# Recognition of an HPr phosphocarrier protein by an antibody Fv

The target was an HPr family phosphocarrier protein from Marinococcus, and the binder was an antibody Fv.

Target sequence: MKQHSVRINLEEGLQARNTTALVRHALGYDCDIMVGKEDRWVDGKSLMGMMNLHGRKHEWLTLVTDGKEEATAMDALTAFLTTASSPKTGYSGSS

Starting design: VH: EVQLVESGGGLVQPGGSLRLSCAASGFTFNEYVMHWVRQAPGKGLEWVAGIVPLFGIAYYADSVKGRFTISADTSKNTAYLQMNSLRAEDTAVYYCAREKVGLRHPFDYWGQGTLVTVSS VL: DIQMTQSPSSLSASVGDRVTITCRASQDIRNYLAWYQQKPGKAPKLLISWASSLQSGVPSRFSGSGSGTDFTLTISSLQPEDFATYYCQQHYTRSRTFGQGTKVEIK

In silico complex, binder last:
Amino acid sequence: MKQHSVRINLEEGLQARNTTALVRHALGYDCDIMVGKEDRWVDGKSLMGMMNLHGRKHEWLTLVTDGKEEATAMDALTAFLTTASSPKTGYSGSS
Amino acid sequence: EVQLVESGGGLVQPGGSLRLSCAASGFTFNEYVMHWVRQAPGKGLEWVAGIVPLFGIAYYADSVKGRFTISADTSKNTAYLQMNSLRAEDTAVYYCAREKVGLRHPFDYWGQGTLVTVSS
Amino acid sequence: DIQMTQSPSSLSASVGDRVTITCRASQDIRNYLAWYQQKPGKAPKLLISWASSLQSGVPSRFSGSGSGTDFTLTISSLQPEDFATYYCQQHYTRSRTFGQGTKVEIK
């Protein structure tokens, strides 16, 4: 299990577009993902749960990843949440 | 009432192709991961593939990678399994099953199954 | 892949007997273990998830225990409708794997 607190740096925060992209990322990882804001916890793979979190830029989230790909998931989700918005930043790897 | 209805099974020669369908009703389709699980005659259960219909994220057992393709049509609440390059060892009853999206859930509902026979 | 090994492969029992089936995982899967019941010609039915959580509508004579690598399904007093094949499944990784099954037959 990994746990890490991250400050949102996305310019629009977790509004619909950013939340959809985050959930799509989360669904690609073989582990459980939970996202906490204050004392509210939601499933990081649930679009509706994440939409209802209403994360704003500069707010703190706590990420919990648990499973086979927990370390890779933590790194990717942290990078996503702390990156200033860039529509050109792809998630596909190339060699 | 939750229903999962598989169809498309039948007799096919080795090297042939077949497409299975799993029509879902009675629940919110996009809240579930859809799975195919097969059972060879007189044998146990083997997971084959899964898909997150909302995003088209698919994953496969090693035994079928490169030969089978799972897909979903969210407008029809239907999952599909395209089976190519079929082998005798693919002979089985194919079940579709659902897993609630989120934490790593077991399969809480299964269809009745459809028989695929691969024989010369 | 995580290999799941059930024991025994089959057993004979009488109505009222206490039945115990074991399942061993090839690695630590914590409590991510499910048990299914399958009757001839029917689809599997989920009985237990997370090693010990009974699915809604499943009789209380079914119970599950264990964690890590060793798990047990117990039927406290076997009923006529319990003659079936039972499968364990790890739900720890997305590539689910099942035990080979345990057939419970009438003695």

All structures and binding outcomes here were computed, and none was measured. Numbering is sequential along each chain. H: and L: mark the binder's heavy and light chains, and unprefixed residues belong to the target.

The starting design spanned a helix and the neighbouring strands. In CDR-H2, H:F55 lay against helical residues T20, V23, R24 and L27, while H:V52 and H:I57 also covered L27. In CDR-H3, H:V101 rested on K45, H:L103 met D32 and D43, and H:R104 formed a salt bridge with D32. From the light chain, L:R30 paired with D66, L:Y32 hydrogen-bonded to D32, and L:R94 engaged G28 and D30. Each step was compared with the baseline, the best design up to that point.

## 1. Positions H:105, L:92 and L:93

With H to Y at position H:105, Y to W at position L:92 and T to D at position L:93, the binder was predicted to rank above the starting design. In CDR-L3, L:Y92 had only grazed D30 and G67, whereas tryptophan packed on G67. Glycine leaves its backbone exposed, which can suit a broad ring. L:D93 brought a like charge near D30, and neither residue at H:105 held a steady contact. This step could not apportion the credit, and all three changes entered the baseline.

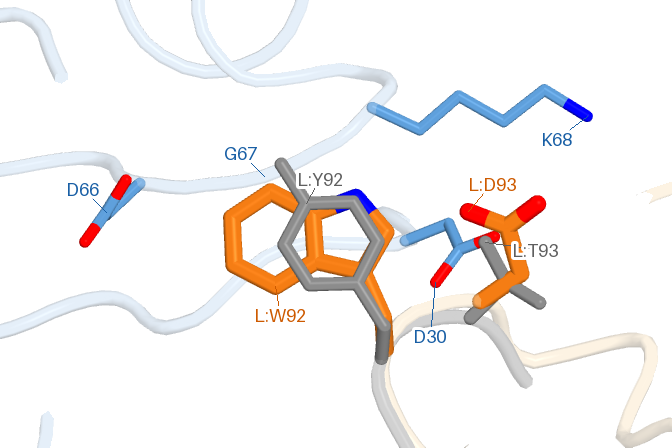
Y to W at L:92 and T to D at L:93 near D30, D66, G67 and K68, with old side chains gray, new ones orange and target residues blue. Each close-up shows one of several predicted models, with close polar atoms joined by dashes; the description keeps to bonds found in a majority of the models.

## 2. Position H:101

For V to T at position H:101, the computation gave weaker binding. This CDR-H3 valine had lightly touched L27 and K45, and threonine brushed D43 and K45. Such faint contacts explained little, though a hydroxyl may have suited the spot less well than a methyl group. Valine stayed.

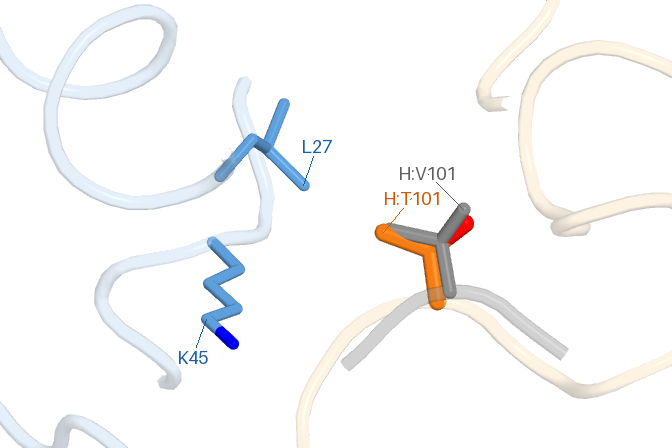
V to T at H:101, with L27 and K45.

## 3. Position H:106

P to A at position H:106 was a predicted winner for binding and joined the baseline. Neither residue kept a steady contact with the target, so any effect was presumably indirect. Removing proline's backbone constraint may have let CDR-H3 settle more favourably.

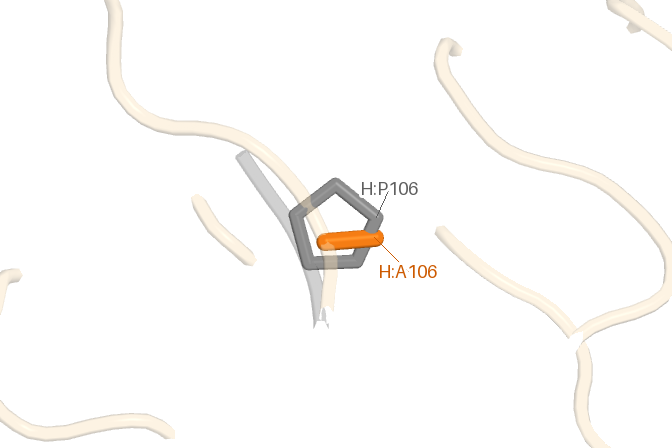
P to A at H:106, with no target residue near enough to be drawn.

## 4. Positions H:101, H:102 and H:103

Following V to A at position H:101, G to H at position H:102 and L to P at position H:103, modelled binding was greatly reduced. Histidine hydrogen-bonded to D32 and packed on D32 and D43, and the light chain gained contacts. However, alanine gave up the packing on K45, and proline, which has no amide hydrogen, lost the backbone hydrogen bond to D43. H:I57 also left L27, and H:R104 released C31 and D66. The new contacts apparently failed to repay these losses, and the set was discarded.

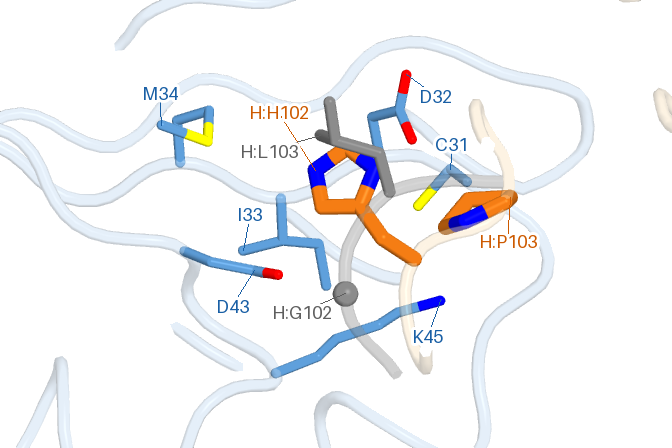
G to H at H:102 and L to P at H:103, with C31, D32, M34, D43 and K45.

## 5. Positions H:55, H:57 and H:102

The variant with F to L at position H:55, I to P at position H:57 and G to M at position H:102 was predicted to lower affinity severely. It could not be placed reliably on the target. The changes had replaced two residues covering the helix and enlarged a glycine near D43 and K45, but their effects could not be separated. None was kept.

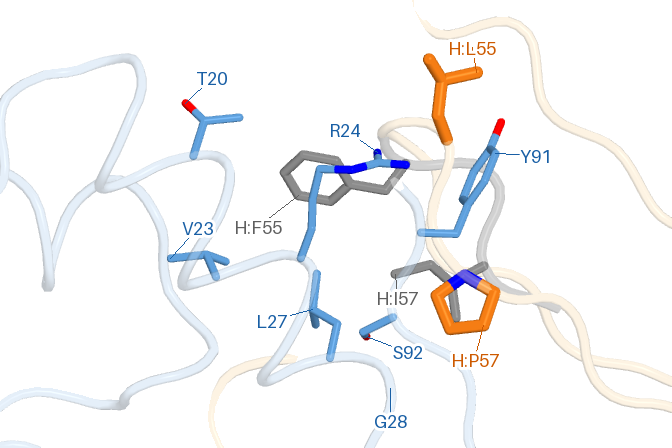
F to L at H:55 and I to P at H:57, with T20, V23, R24 and L27.

## 6. Position H:102

With G to I at position H:102, the binder was expected to rank far below the baseline. Glycine had only skimmed D43 and K45, yet isoleucine left no trustworthy model of the complex. The loop may have needed glycine's small size or backbone freedom, so it was retained.

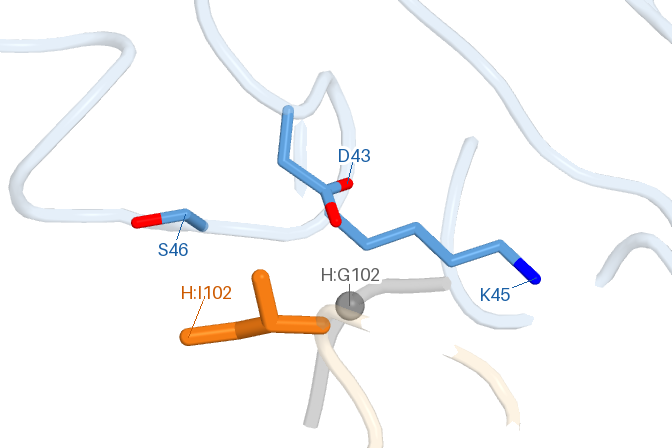
G to I at H:102, with D43, K45 and S46.

## 7. Position H:102

For G to E at position H:102, computed binding was much weaker, and the change was rejected. Glutamate might in principle have paired with K45, but no dependable binding arrangement emerged. Since nonpolar and charged replacements both failed, the likelier constraint was space or loop shape.

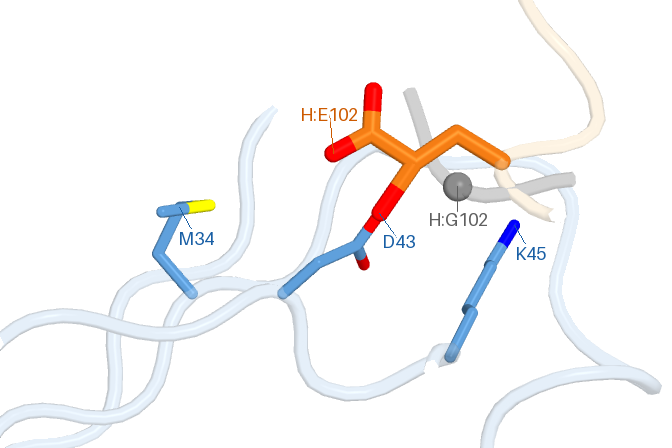
G to E at H:102, with M34, D43 and K45.

## 8. Position L:32

Y to K at position L:32 was a predicted winner by a wide margin and was carried forward. In CDR-L1, tyrosine's hydrogen bond to D32 became a salt bridge. H:R104 gave up its packing and backbone hydrogen bond with D32 but added a salt bridge to D30, while L:W92 extended onto D66. An extra positive charge plausibly complemented this cluster of aspartates.

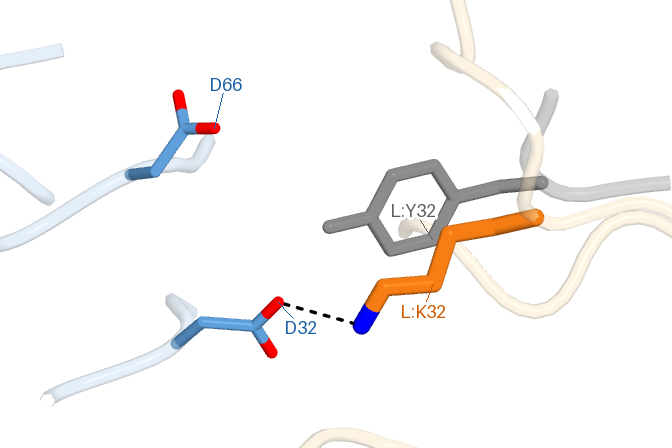
Y to K at L:32, with D32 and D66.

## 9. Positions L:32, L:92 and L:93

Following K to Y at position L:32, W to Y at position L:92 and D to T at position L:93, predicted binding fell sharply. Restoring the original light chain removed the lysine salt bridge, the packing on D66 and G67, and the bridge from H:R104 to D30. Heavy-chain packing on K45 and M34 also lapsed. Relieving the like-charge pairing at D30 evidently did not compensate, and the baseline stood.

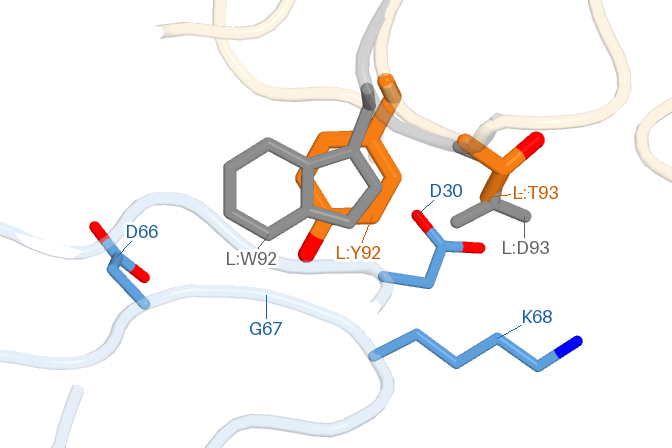
W to Y at L:92 and D to T at L:93, with D30, D66, G67 and K68.

## 10. Position H:105

Y to V at position H:105 was classed as preserving predicted affinity. Tyrosine had only brushed D43, and valine made no lasting contact, although H:R104 regained its backbone hydrogen bond to D32. The ring seemed dispensable, but with no gain from replacing it, tyrosine remained.

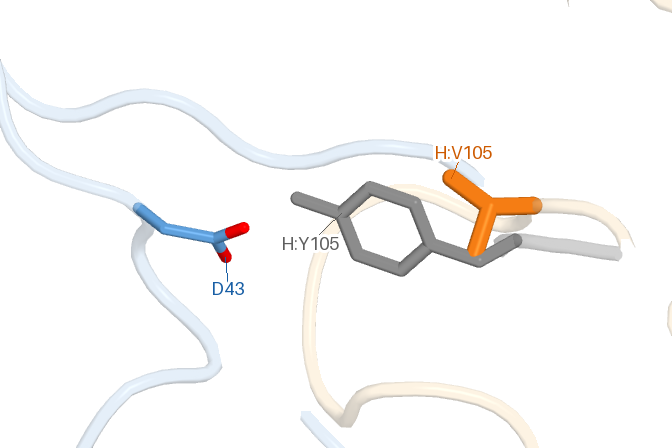
Y to V at H:105, with D43.

## 11. Position L:93

With D to T at position L:93, the binder was predicted to rank alongside the baseline, which was kept. Threonine removed the like charge near D30 and made only a glancing contact there. The aspartate therefore appeared neither costly nor useful, and its reversal was unlikely to explain step 9.

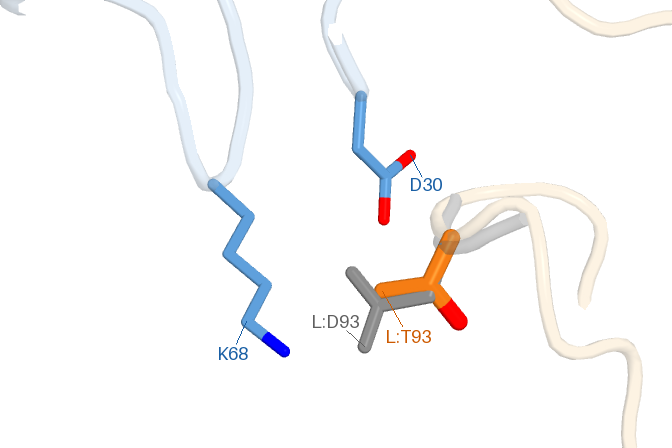
D to T at L:93, with D30 and K68.

## 12. Position L:92

For W to S at position L:92, the computation gave far weaker binding. Tryptophan had covered D66 and G67, whereas serine scarcely reached D30. Together with tyrosine's marginal contacts, this suggested that the site rewarded a large, flat surface. Tryptophan stayed, and was now the likeliest source of the gain in step 1.

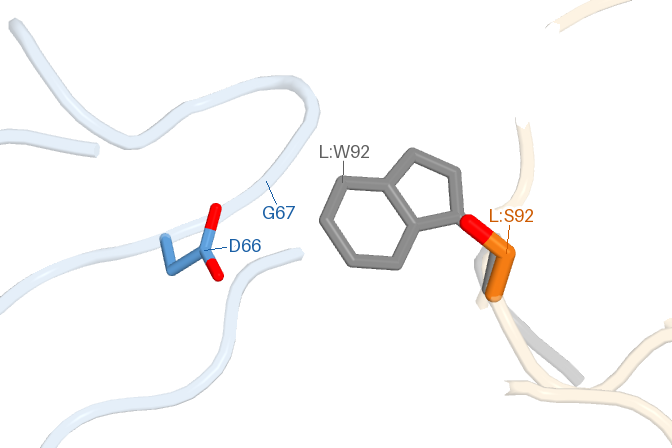
W to S at L:92, with D66 and G67.

## 13. Position H:104

R to N at position H:104 was a predicted loser for binding and was dropped. Arginine had bridged D30 and D32, packed on C31 and hydrogen-bonded to the D66 backbone. The shorter, neutral asparagine hardly touched D30 and D32, and H:V101 slipped off K45. A new salt bridge from L:D93 to K68 apparently could not replace arginine's reach and charge.

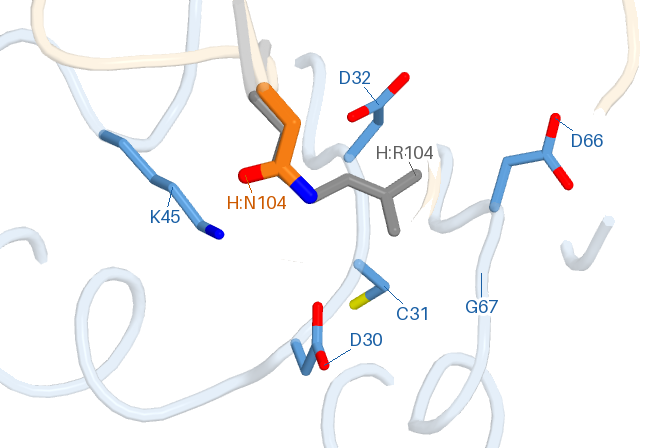
R to N at H:104, with D30, C31, D32 and D66.

## 14. Position H:55

Following F to L at position H:55, modelled binding was greatly reduced. Leucine still met R24 and L27 but lost T20. H:V52 and H:I57 also came off L27, and H:V101 off K45. The phenyl ring probably seated its neighbours as well as itself, a role that leucine's hydrophobicity alone could not fill. Phenylalanine was retained.

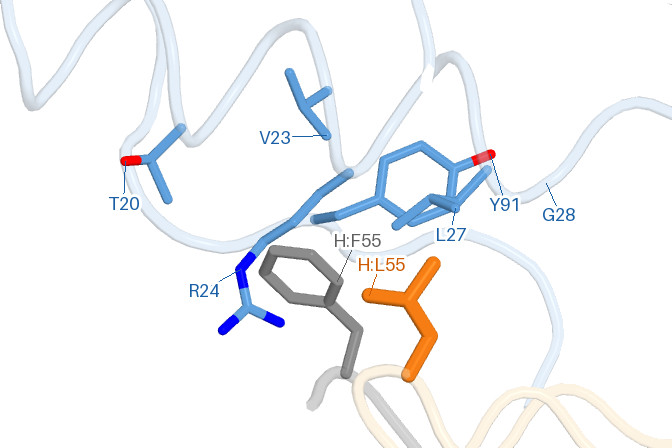
F to L at H:55, with T20, V23, R24 and L27.

## 15. Position L:94

R to G at position L:94 was predicted to lower affinity and was not adopted. Glycine preserved the backbone hydrogen bond to D30 but lost the packing there and the hydrogen bond to the G28 backbone. H:F55 gained contact with V23 and H:Y59 with the L27 backbone, seemingly too little to replace the arginine side chain.

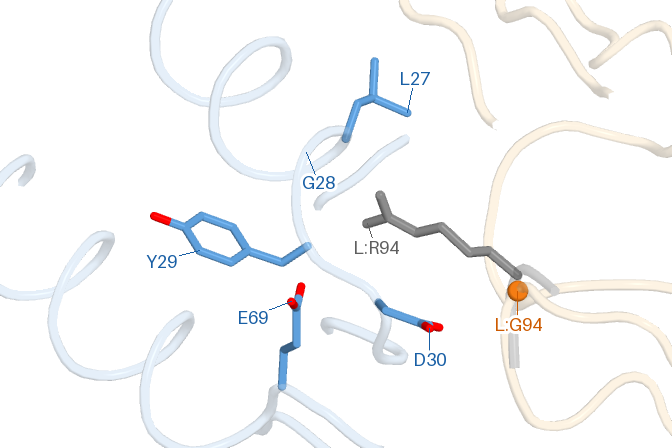
R to G at L:94, with G28, Y29 and D30.

## 16. Position H:103

With L to K at position H:103, the binder was expected to rank level with the baseline, so leucine stayed. Lysine kept the packing on D32 and M34, and backbone hydrogen bonds returned from H:103 to D43 and from H:R104 to D32. Its aliphatic stem probably stood in for leucine, while its charge found no salt bridge.

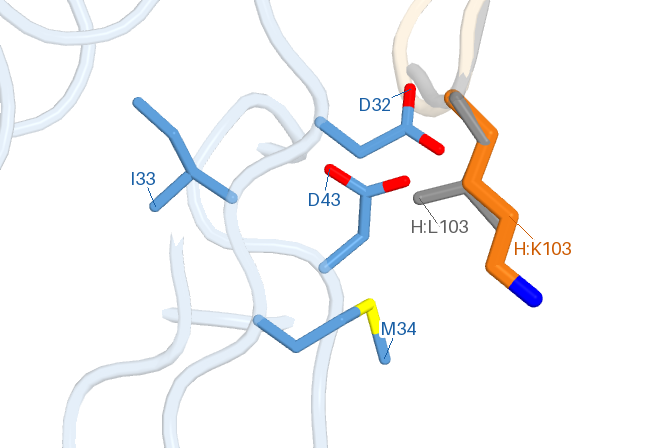
L to K at H:103, with D32, I33, M34 and D43.

## 17. Positions H:55, H:101 and L:94

For F to N at position H:55, V to Y at position H:101 and R to V at position L:94, computed binding was far weaker. The changes replaced residues that had held the helix, K45 and the G28 to D30 stretch, and no credible complex resulted. Each position had already proved sensitive, so no single change could be blamed. The set was rejected.

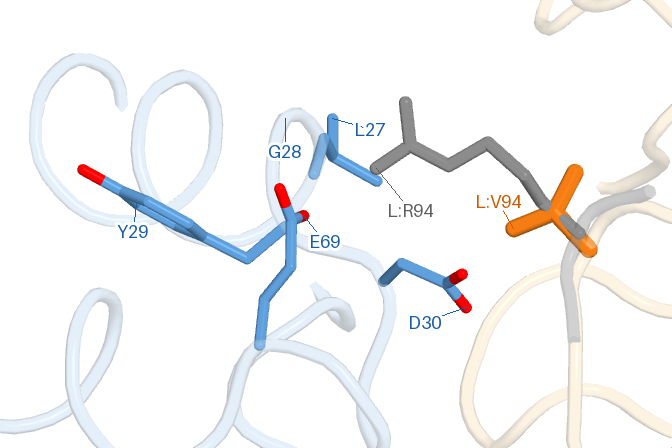
R to V at L:94, with L27, G28, Y29 and D30.

## The resulting design

The best design was the one reached in step 8, carrying H:Y105, H:A106, L:K32, L:W92 and L:D93. It was predicted to bind far better than the start, with a confidently modelled interface.

Final design: VH: EVQLVESGGGLVQPGGSLRLSCAASGFTFNEYVMHWVRQAPGKGLEWVAGIVPLFGIAYYADSVKGRFTISADTSKNTAYLQMNSLRAEDTAVYYCAREKVGLRYAFDYWGQGTLVTVSS VL: DIQMTQSPSSLSASVGDRVTITCRASQDIRNKLAWYQQKPGKAPKLLISWASSLQSGVPSRFSGSGSGTDFTLTISSLQPEDFATYYCQQHWDRSRTFGQGTKVEIK

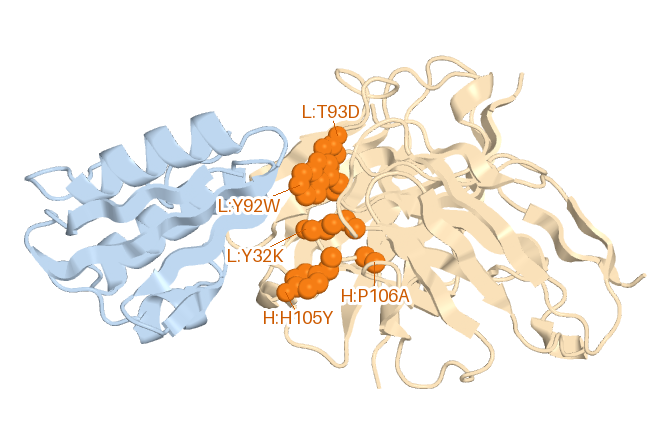
The final complex, with the target pale blue, the binder pale orange and side chains that differ from the start as orange spheres.

## What the target wanted from a binder

The predictions favoured positive side chains placed to reach the acidic patch, with lysine at L:32 meeting D32 and arginine at H:104 spanning D30 and D32. Arginine at L:94 held G28 and D30. L:R30 paired with D66, although its importance was not tested.

They also favoured aromatic cover at two sites: phenylalanine at H:55 on T20, R24 and L27, flanked by H:V52 and H:I57, and tryptophan at L:92 on D66 and G67. CDR-H3 fared best with valine at H:101, glycine at H:102 and alanine at H:106. Positions H:103, H:105 and L:93 each tolerated a quite different residue.

The changes to avoid, by these predictions, were shrinking either aromatic anchor, removing the positive side chains at the acidic patch, and putting a bulky residue at H:102.